# Designing an antibody Fv against a heavy-metal-associated domain

The target is a heavy-metal-associated domain-containing protein from Gammaproteobacteria, whose residues appear without a prefix: MELGTIKIADMQGDICVAKVNSALSELDGVVSAKASLANKNVAVSFDETVTSLAKLKEAVVASGFKLAVHGEDGNCCGGCGS

The starting Fv, with its heavy (H:) and light (L:) chains each numbered sequentially, is: VH: EVQLVESGGGLVQPGGSLRLSCAASGFTLSSYRMTWVRQAPGKGLEWVSYIGAKSGTTYYADSVKGRFTISRDNSKNTLYLQMNSLRAEDTAVYYCARNSGYLGGEADDVWGQGTLVTVSS VL: DIQMTQSPSSLSASVGDRVTITCQASQDIHTFLNWYQQKPGKAPKLLIYDATKLHTGVPSRFSGSGSGTDFTFTISSLQPEDIATYYCQQTFSYPRTFGQGTKVEIK

The predicted pose of the binder on its target:
């Protein structure tokens, strides 16, 4: 069991938090997910024998979120809408 | 409004089987991760099983693995727990609960009233 | 498995008292910890999630703190309706595990 942190390029409001949490919680090997608006990230507890942080980052992008480039903040780009 | 109602508990002999049902109303059951938790008389809470919302991935406590099966029927908005090879130590009130993954931390935010399973000769 | 150890197992306090319950995890669970209230004969009810956050409708006299392995649940001013058993639960790992419970009574 490992903890990973994924930086999200733009996270605005509780709707983005809820969408990030839901998107990650349904992936294989994810035990728990906790998005933080203050930190612009999501902390993920996952089974490293099933998945990896790299695979989780790919899945976040595939769900319509953009990962943060080091040191950047911005608006949530796609996963926060209808 | 949002409600879970368990049924199917009862008295059964060791080695027997029961199927518990958990009927959901006020929300779409397949949109949430679902949990079974049990509580032996006079004892604390014990997590039993978990089923993913869309993935359908299942997890079990070691004490029930291979004997219990969690499943759901989305057309009936109902969660199930099939319990086989029952033992005296399975005697408990069984609760179903809705896990709200969107709250973060995987909290169980809606619980049913529980159904009693007694395993006795 | 991650063991969750609550202290005390039971307590009695007067209306208006500050009540503190602790929960210790056998390994680092960060903030993946929830607190539940269970009144006699009733199902558990979520009070606190993510170690510190109040669930909707929960009175502000309830609070949670801590991270890592040591967590605290506090009732700032005990009320008669707070008679219940309180459980912590970790969700960092499978199996999910609960503390053994803390029974709170009024003197």
């Amino acid at each position: 069991m490992e903890l990973g942190t994924i930086k999200i390029a733009d996270m605005q409001g509780d709707i983005c938090v809820a969408k990030v949490n839901s998107a990650l919680s349904e992936l294989d090997g994810v035990v728990s997910a906790k998005a933080s608006l203050a930190n612009k990230n999501v902390a993920v507890s996952f089974d490293e024998t099933v998945t990896s942080l790299a695979k989780l980052k790919e899945a976040v992008v595939a769900s319509g979120f953009k990962l943060a480039v080091h040191g950047e903040d911005g608006n949530c780009c796609g996963g926060c809408g209808s | 409004e949002v409600q879970l109602v368990e049924s199917g508990g009862g008295l059964v002999q060791p080695g027997g089987s029961l199927r518990l049902s958990c009927a959901a109303s006020g929300f779409t059951l397949s949109s949430y991760r679902m949990t079974w938790v049990r509580q032996a008389p006079g004892k604390g809470l014990e997590w039993v099983s978990y089923i993913g919302a869309k993935s359908g991935t299942t997890y079990y406590a070691d004490s029930v693995k291979g004997r219990f099966t969690i499943s759901r029927d989305n057309s009936k908005n109902t969660l199930y727990l099939q319990m086989n090879s029952l033992r005296a130590e399975d005697t408990a009130v069984y609760y179903c609960a809705r896990n709200s993954g969107y709250l973060g931390g995987e909290a169980d935010d809606v619980w049913g009233q529980g159904t009693l399973v007694t395993v006795s000769s | 498995d991650i063991q969750m150890t609550q202290s005390p197992s039971s307590l009695s306090a007067s209306v208006g008292d500050r009540v503190t319950i602790t929960c210790q995890a056998s390994q680092d669970i960060h903030t993946f910890l929830n607190w539940y209230q269970q009144k006699p004969g009733k199902a558990p009810k979520l009070l606190i999630y993510d170690a510190t956050k109040l669930h909707t409708g929960v009175p502000s006299r309830f609070s949670g703190s801590g991270s890592g392995t040591d967590f605290t649940f506090t009732i700032s001013s005990l009320q008669p309706e707070d008679i219940a058993t309180y459980y912590c639960q970790q969700t960092f790992s499978y199996p999910r595990t609960f503390g053994q419970g803390t029974k709170v009574e009024i003197k």

All structures and binding effects here are computed, not measured.

Design 1. H:K54P/H:Y102W/H:G104A changes two residues whose backbones hydrogen-bond to E26 and N21, respectively, and a glycine that grazes N21, A33 and K34. Binding under these mutations is predicted to be impaired. H:W102 packs broadly around V20, L24 and V42, but CDR-H2 loses all three backbone bonds to E26. Proline has no amide hydrogen to donate, which may explain part of that loss.

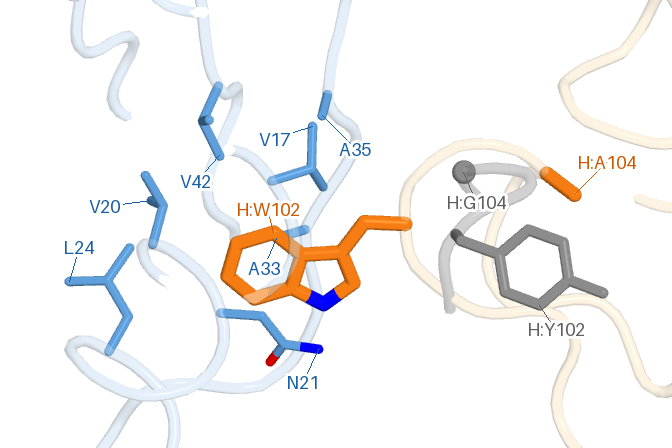
H:Y102W and H:G104A near V20, N21 and A33, with the old binder overlaid on the new pose (old side chains gray, new orange, target residues blue). Here and below, any dashes link polar atoms that lie close in one sampled model; some don't hold up in repeat predictions, and the text doesn't count them.

Design 2. H:R33M/H:G101N/L:T52S alters an arginine resting on S25, a glycine brushing N21 and a threonine with no lasting contact. Placed in the working design, the set shifts predicted binding very unfavorably. No reliable pose emerges, so the cause cannot be traced.

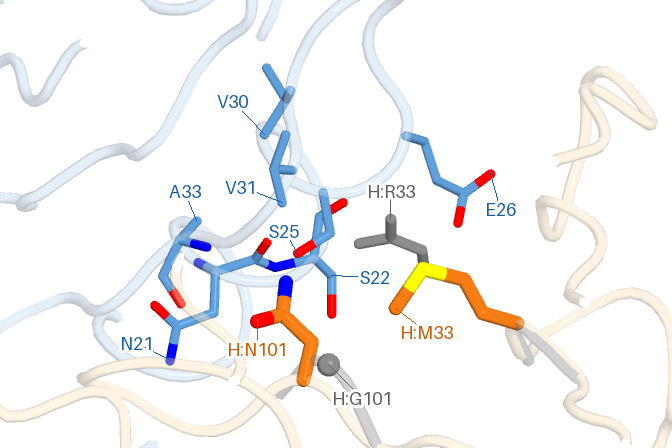
H:G101N and H:R33M on the earlier pose, near N21, S25 and E26.

Design 3. H:T57I/L:F32I/L:S93W replaces a threonine without steady contacts, a CDR-L1 ring lying across L3, S32, K34 and S45, and a serine skimming M1 and V31. This variant is predicted to bind worse. H:I57 reaches V50 and L:W93 covers M1, E2 and S45, but L:I32 keeps only S32 and K34, and the backbone bonds to E26 disappear. The added packing apparently cannot offset these losses.

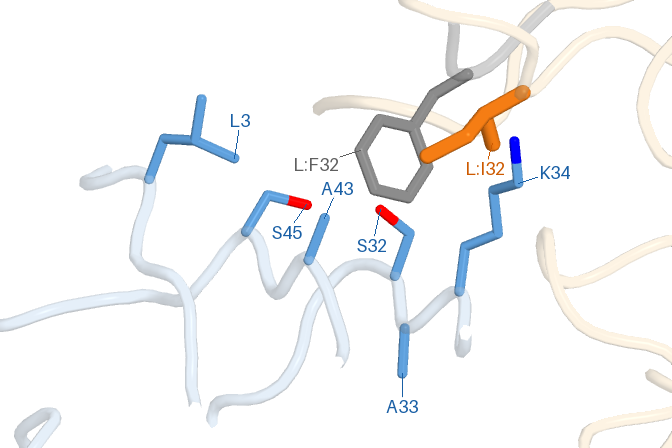
L:F32I beside L3, S32, K34 and S45.

Design 4. H:S55H/H:Y102F/L:D50G changes the residues backbone-bonded to E26 and N21, plus the CDR-L2 aspartate salt-bridged to K34. Predicted binding is severely impaired, and the complex cannot be modelled reliably. Glycine cannot form that salt bridge, a plausible cause, though the other mutations may contribute.

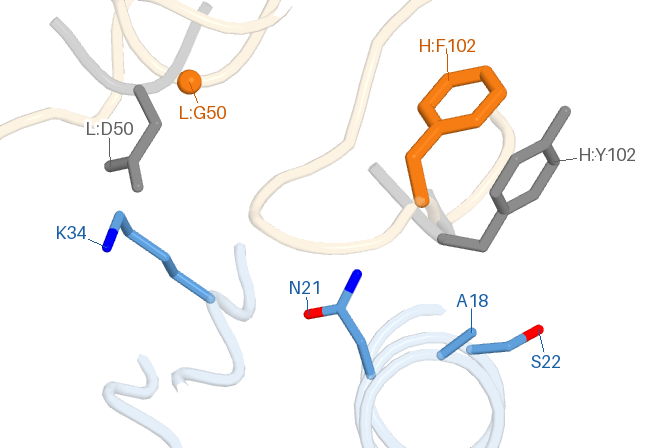
H:Y102F and L:D50G with A18, N21, S22 and K34.

Design 5. L:F32L alone swaps the ring spanning L3, S32, K34 and S45 for a branched side chain. It shifts computed binding unfavorably. Of those partners, leucine retains only S32. Hydrophobicity therefore seems insufficient: a broad, flat ring probably fits this strand surface better.

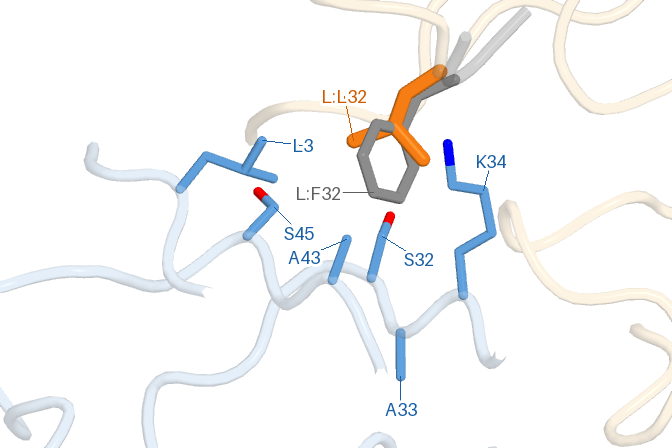
L:F32L with L3, S32, K34 and S45.

Design 6. H:T57I/L:S93D/L:Y94K changes the same uninvolved threonine, the serine near M1 and V31, and a tyrosine packed against V31. The variant is expected to bind worse. H:I57 now meets D28, L:D93 meets M1, and L:K94 stays on V31. Pairing a hydrophobic group with a charged one may be costly, but the contacts identify no clear cause.

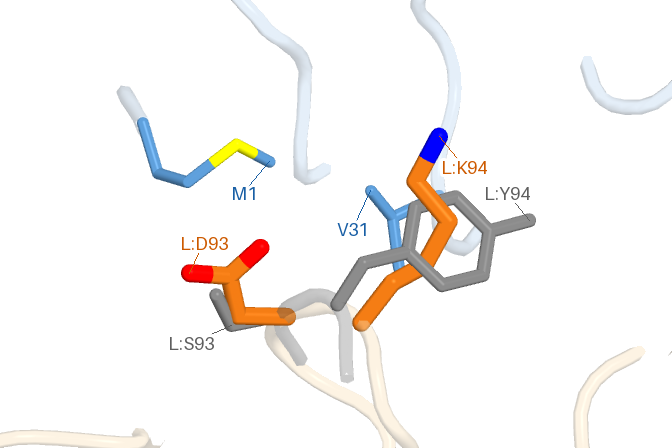
L:S93D and L:Y94K near M1 and V31.

Design 7. L:D50Y replaces only the aspartate paired with K34. Predicted binding is greatly impaired, with no trustworthy pose. Both bulky tyrosine and, alongside other mutations, tiny glycine fare badly here, suggesting that the negative charge facing K34 matters.

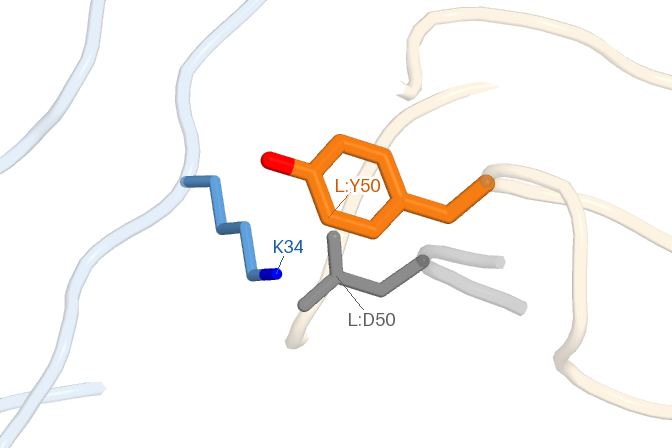
L:D50Y opposite K34.

Design 8. H:R33S shortens the CDR-H1 arginine that lies against S25. In the working design, it moves predicted binding unfavorably. Serine hydrogen-bonds to E26, but the S25 packing goes, as does the bond from L:R96 to S32. Arginine's reach and its charge near acidic E26 are probably worth more than the new bond.

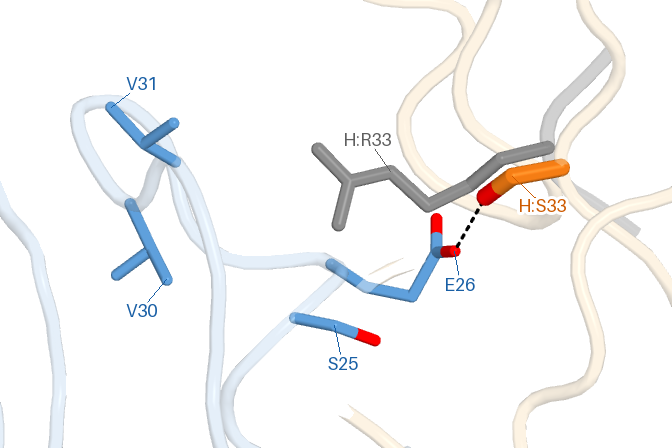
H:R33S near S25 and E26.

Design 9. H:K54V/H:S55N/L:F32I alters two CDR-H2 residues backbone-bonded to E26, along with the ring over S32 and K34. This variant is predicted to bind far worse and has no dependable pose. Disturbing two separate contact patches may be too much, though their effects cannot be separated.

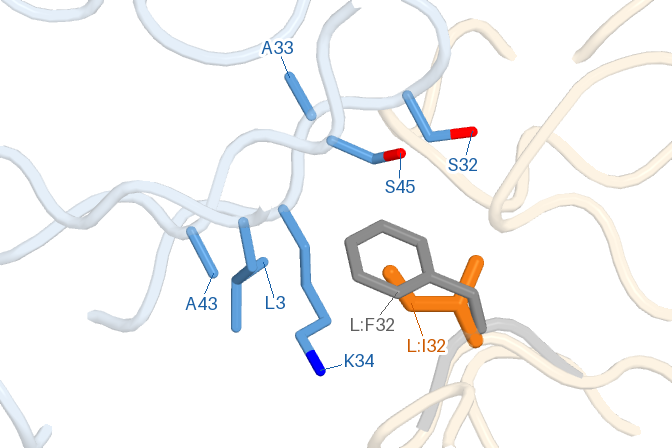
L:F32I on the earlier pose, near L3, S32 and K34.

Design 10. H:G52R/H:G101N/L:Y94R replaces glycines that only brush E26 and N21, and the tyrosine on V31. Binding is predicted to improve, and this becomes the working design. H:R52 packs against E26 and hydrogen-bonds to the backbones of L27 and V30. H:N101 touches A18 and bonds to N21 through its backbone, while L:R94 keeps V31. A long cation plausibly suits the carbonyls of this acidic loop, but no mutation is isolated. H:G101N also appeared in design 2, so its company evidently matters.

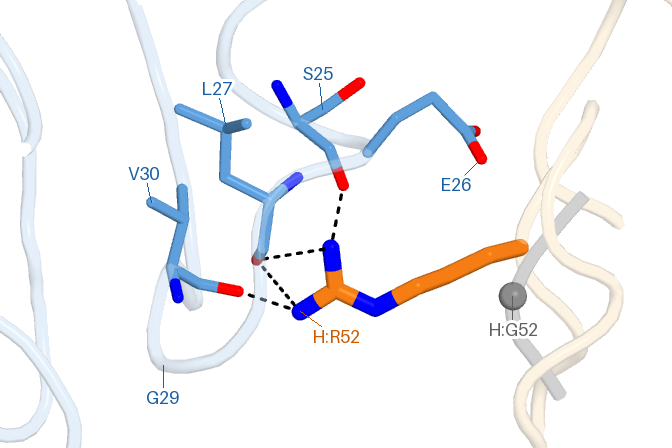
H:G52R beside E26, L27 and V30.

Design 11. L:F92D changes the CDR-L3 ring that covers M1, E2, L3 and S45. In the new working design, it shifts predicted binding sharply for the worse, leaving no credible pose. Aspartate likely sacrifices the nonpolar packing while bringing a like charge near E2.

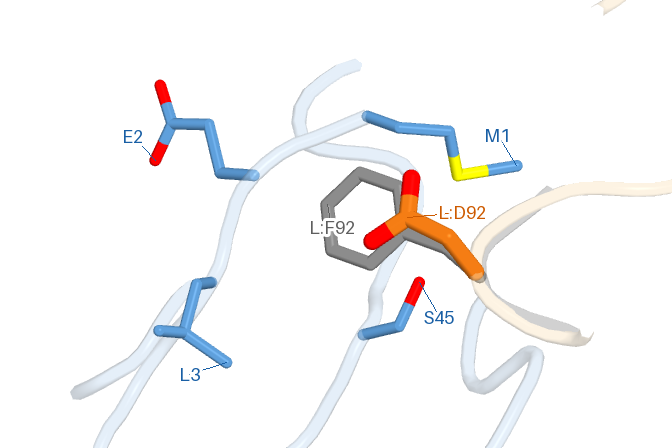
L:F92D on the earlier pose, with M1, E2, L3 and S45.

Design 12. H:N101T/H:E106Q/L:F32I alters the asparagine at A18 and N21, a glutamate touching S32 and the A33 backbone, and the CDR-L1 ring, which now also reaches A43. The variant is computed to bind far worse. H:Q106 preserves its contacts, but H:T101 touches S22 instead and L:I32 holds only K34. L:R96 also loses its bond to the V31 backbone. The missing ring probably contributes, as in design 5.

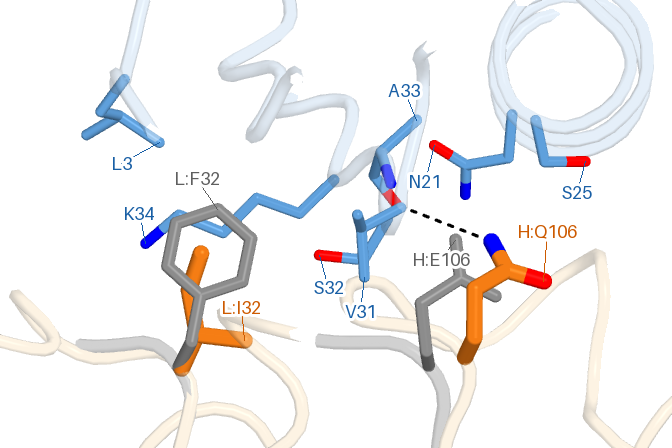
L:F32I and H:E106Q near S32, A33 and K34.

Design 13. H:R52E/H:K54P/L:F32I changes the arginine bonded to L27 and V30, the lysine on E26 and the same ring. Predicted binding is badly impaired, and no pose is convincing. Glutamate cannot donate hydrogen bonds to carbonyls and may be repelled by E26 and D28, although both accompanying mutations are also suspect.

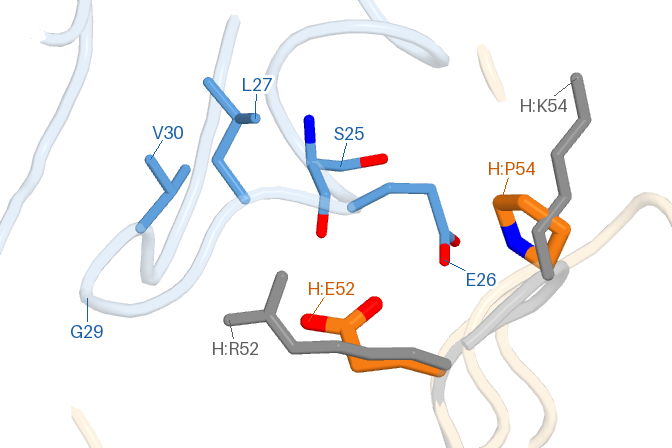
H:R52E and H:K54P on the earlier pose, near E26, L27 and V30.

Design 14. H:A53S adds a hydroxyl to a residue whose backbone bonds to E26. It shifts predicted binding favorably and is carried forward. Serine keeps that bond and adds another to E26, a likely source of the gain. Elsewhere, H:Y102 gains D14 and V17, while H:S55 and L:T91 lose backbone bonds to E26 and S32, respectively.

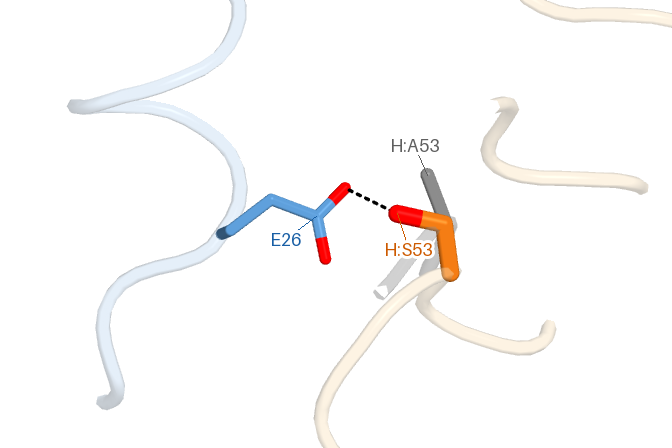
H:A53S next to E26.

Design 15. H:R52K/H:S53A/H:D108M changes the arginine, now bonded to the S25, L27 and V30 backbones and salt-bridged to D28, reverts the serine on E26, and replaces an aspartate with no steady contact. This variant is predicted to bind better and becomes the working design. H:K52 keeps all three bonds but not the salt bridge, H:A53 loses the extra E26 bond, and L:T91 regains S32. H:M108 stays off the target. These contacts do not readily explain the gain, though removing a negative charge might help against an acidic surface.

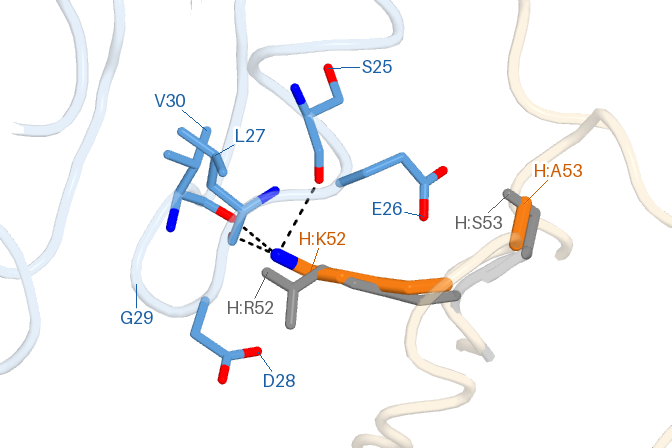
H:R52K and H:S53A near S25, E26, L27, D28 and V30.

Design 16. H:A53Y enlarges the alanine backbone-bonded to E26. Predicted binding is essentially preserved, and the working design keeps alanine. Tyrosine retains the bond, packs against E26 and hydrogen-bonds to S22. The position seems to tolerate bulk without rewarding it.

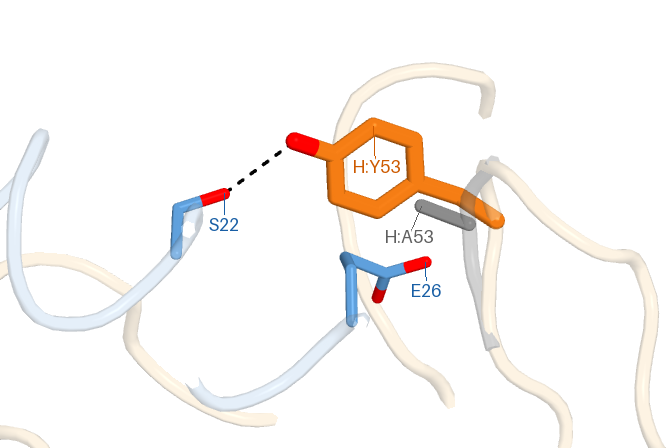
H:A53Y with S22 and E26.

The best overall is design 15, which differs from the start by H:G52K/H:G101N/H:D108M/L:Y94R and is predicted to bind far better, with a confidently modelled interface: VH: EVQLVESGGGLVQPGGSLRLSCAASGFTLSSYRMTWVRQAPGKGLEWVSYIKAKSGTTYYADSVKGRFTISRDNSKNTLYLQMNSLRAEDTAVYYCARNSNYLGGEAMDVWGQGTLVTVSS VL: DIQMTQSPSSLSASVGDRVTITCQASQDIHTFLNWYQQKPGKAPKLLIYDATKLHTGVPSRFSGSGSGTDFTFTISSLQPEDIATYYCQQTFSRPRTFGQGTKVEIK

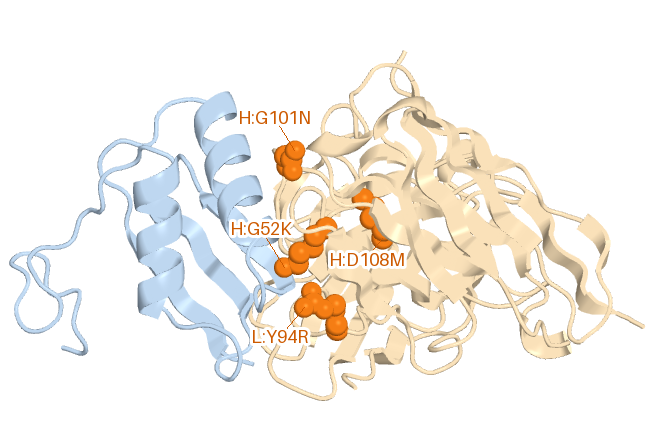
The final complex, with the target pale blue, the binder pale orange and side chains differing from the start as orange spheres.

Against the target's strands, the predictions favor aromatic rings at L:32, over L3, S32, K34 and S45, and at L:92, over M1, E2 and L3, with aspartate at L:50 facing K34. Around S25 to V30, they favor arginine at H:33 and, on evidence from combined mutations, lysine or arginine at H:52. The backbones of H:53 and H:54 hold E26, while H:53 accepts alanine, serine or tyrosine. The best design also places H:N101 and H:Y102 along the helix from D14 to N21, H:E106 at S25 and S32, and L:R94 and L:R96 at V30 and V31, though none is tested alone.

The predictions argue against aliphatic residues at L:32, losing the charge at L:50, an acid at L:92 and shortening H:R33. Less certainly, they disfavor an acid at H:52 and proline at H:54.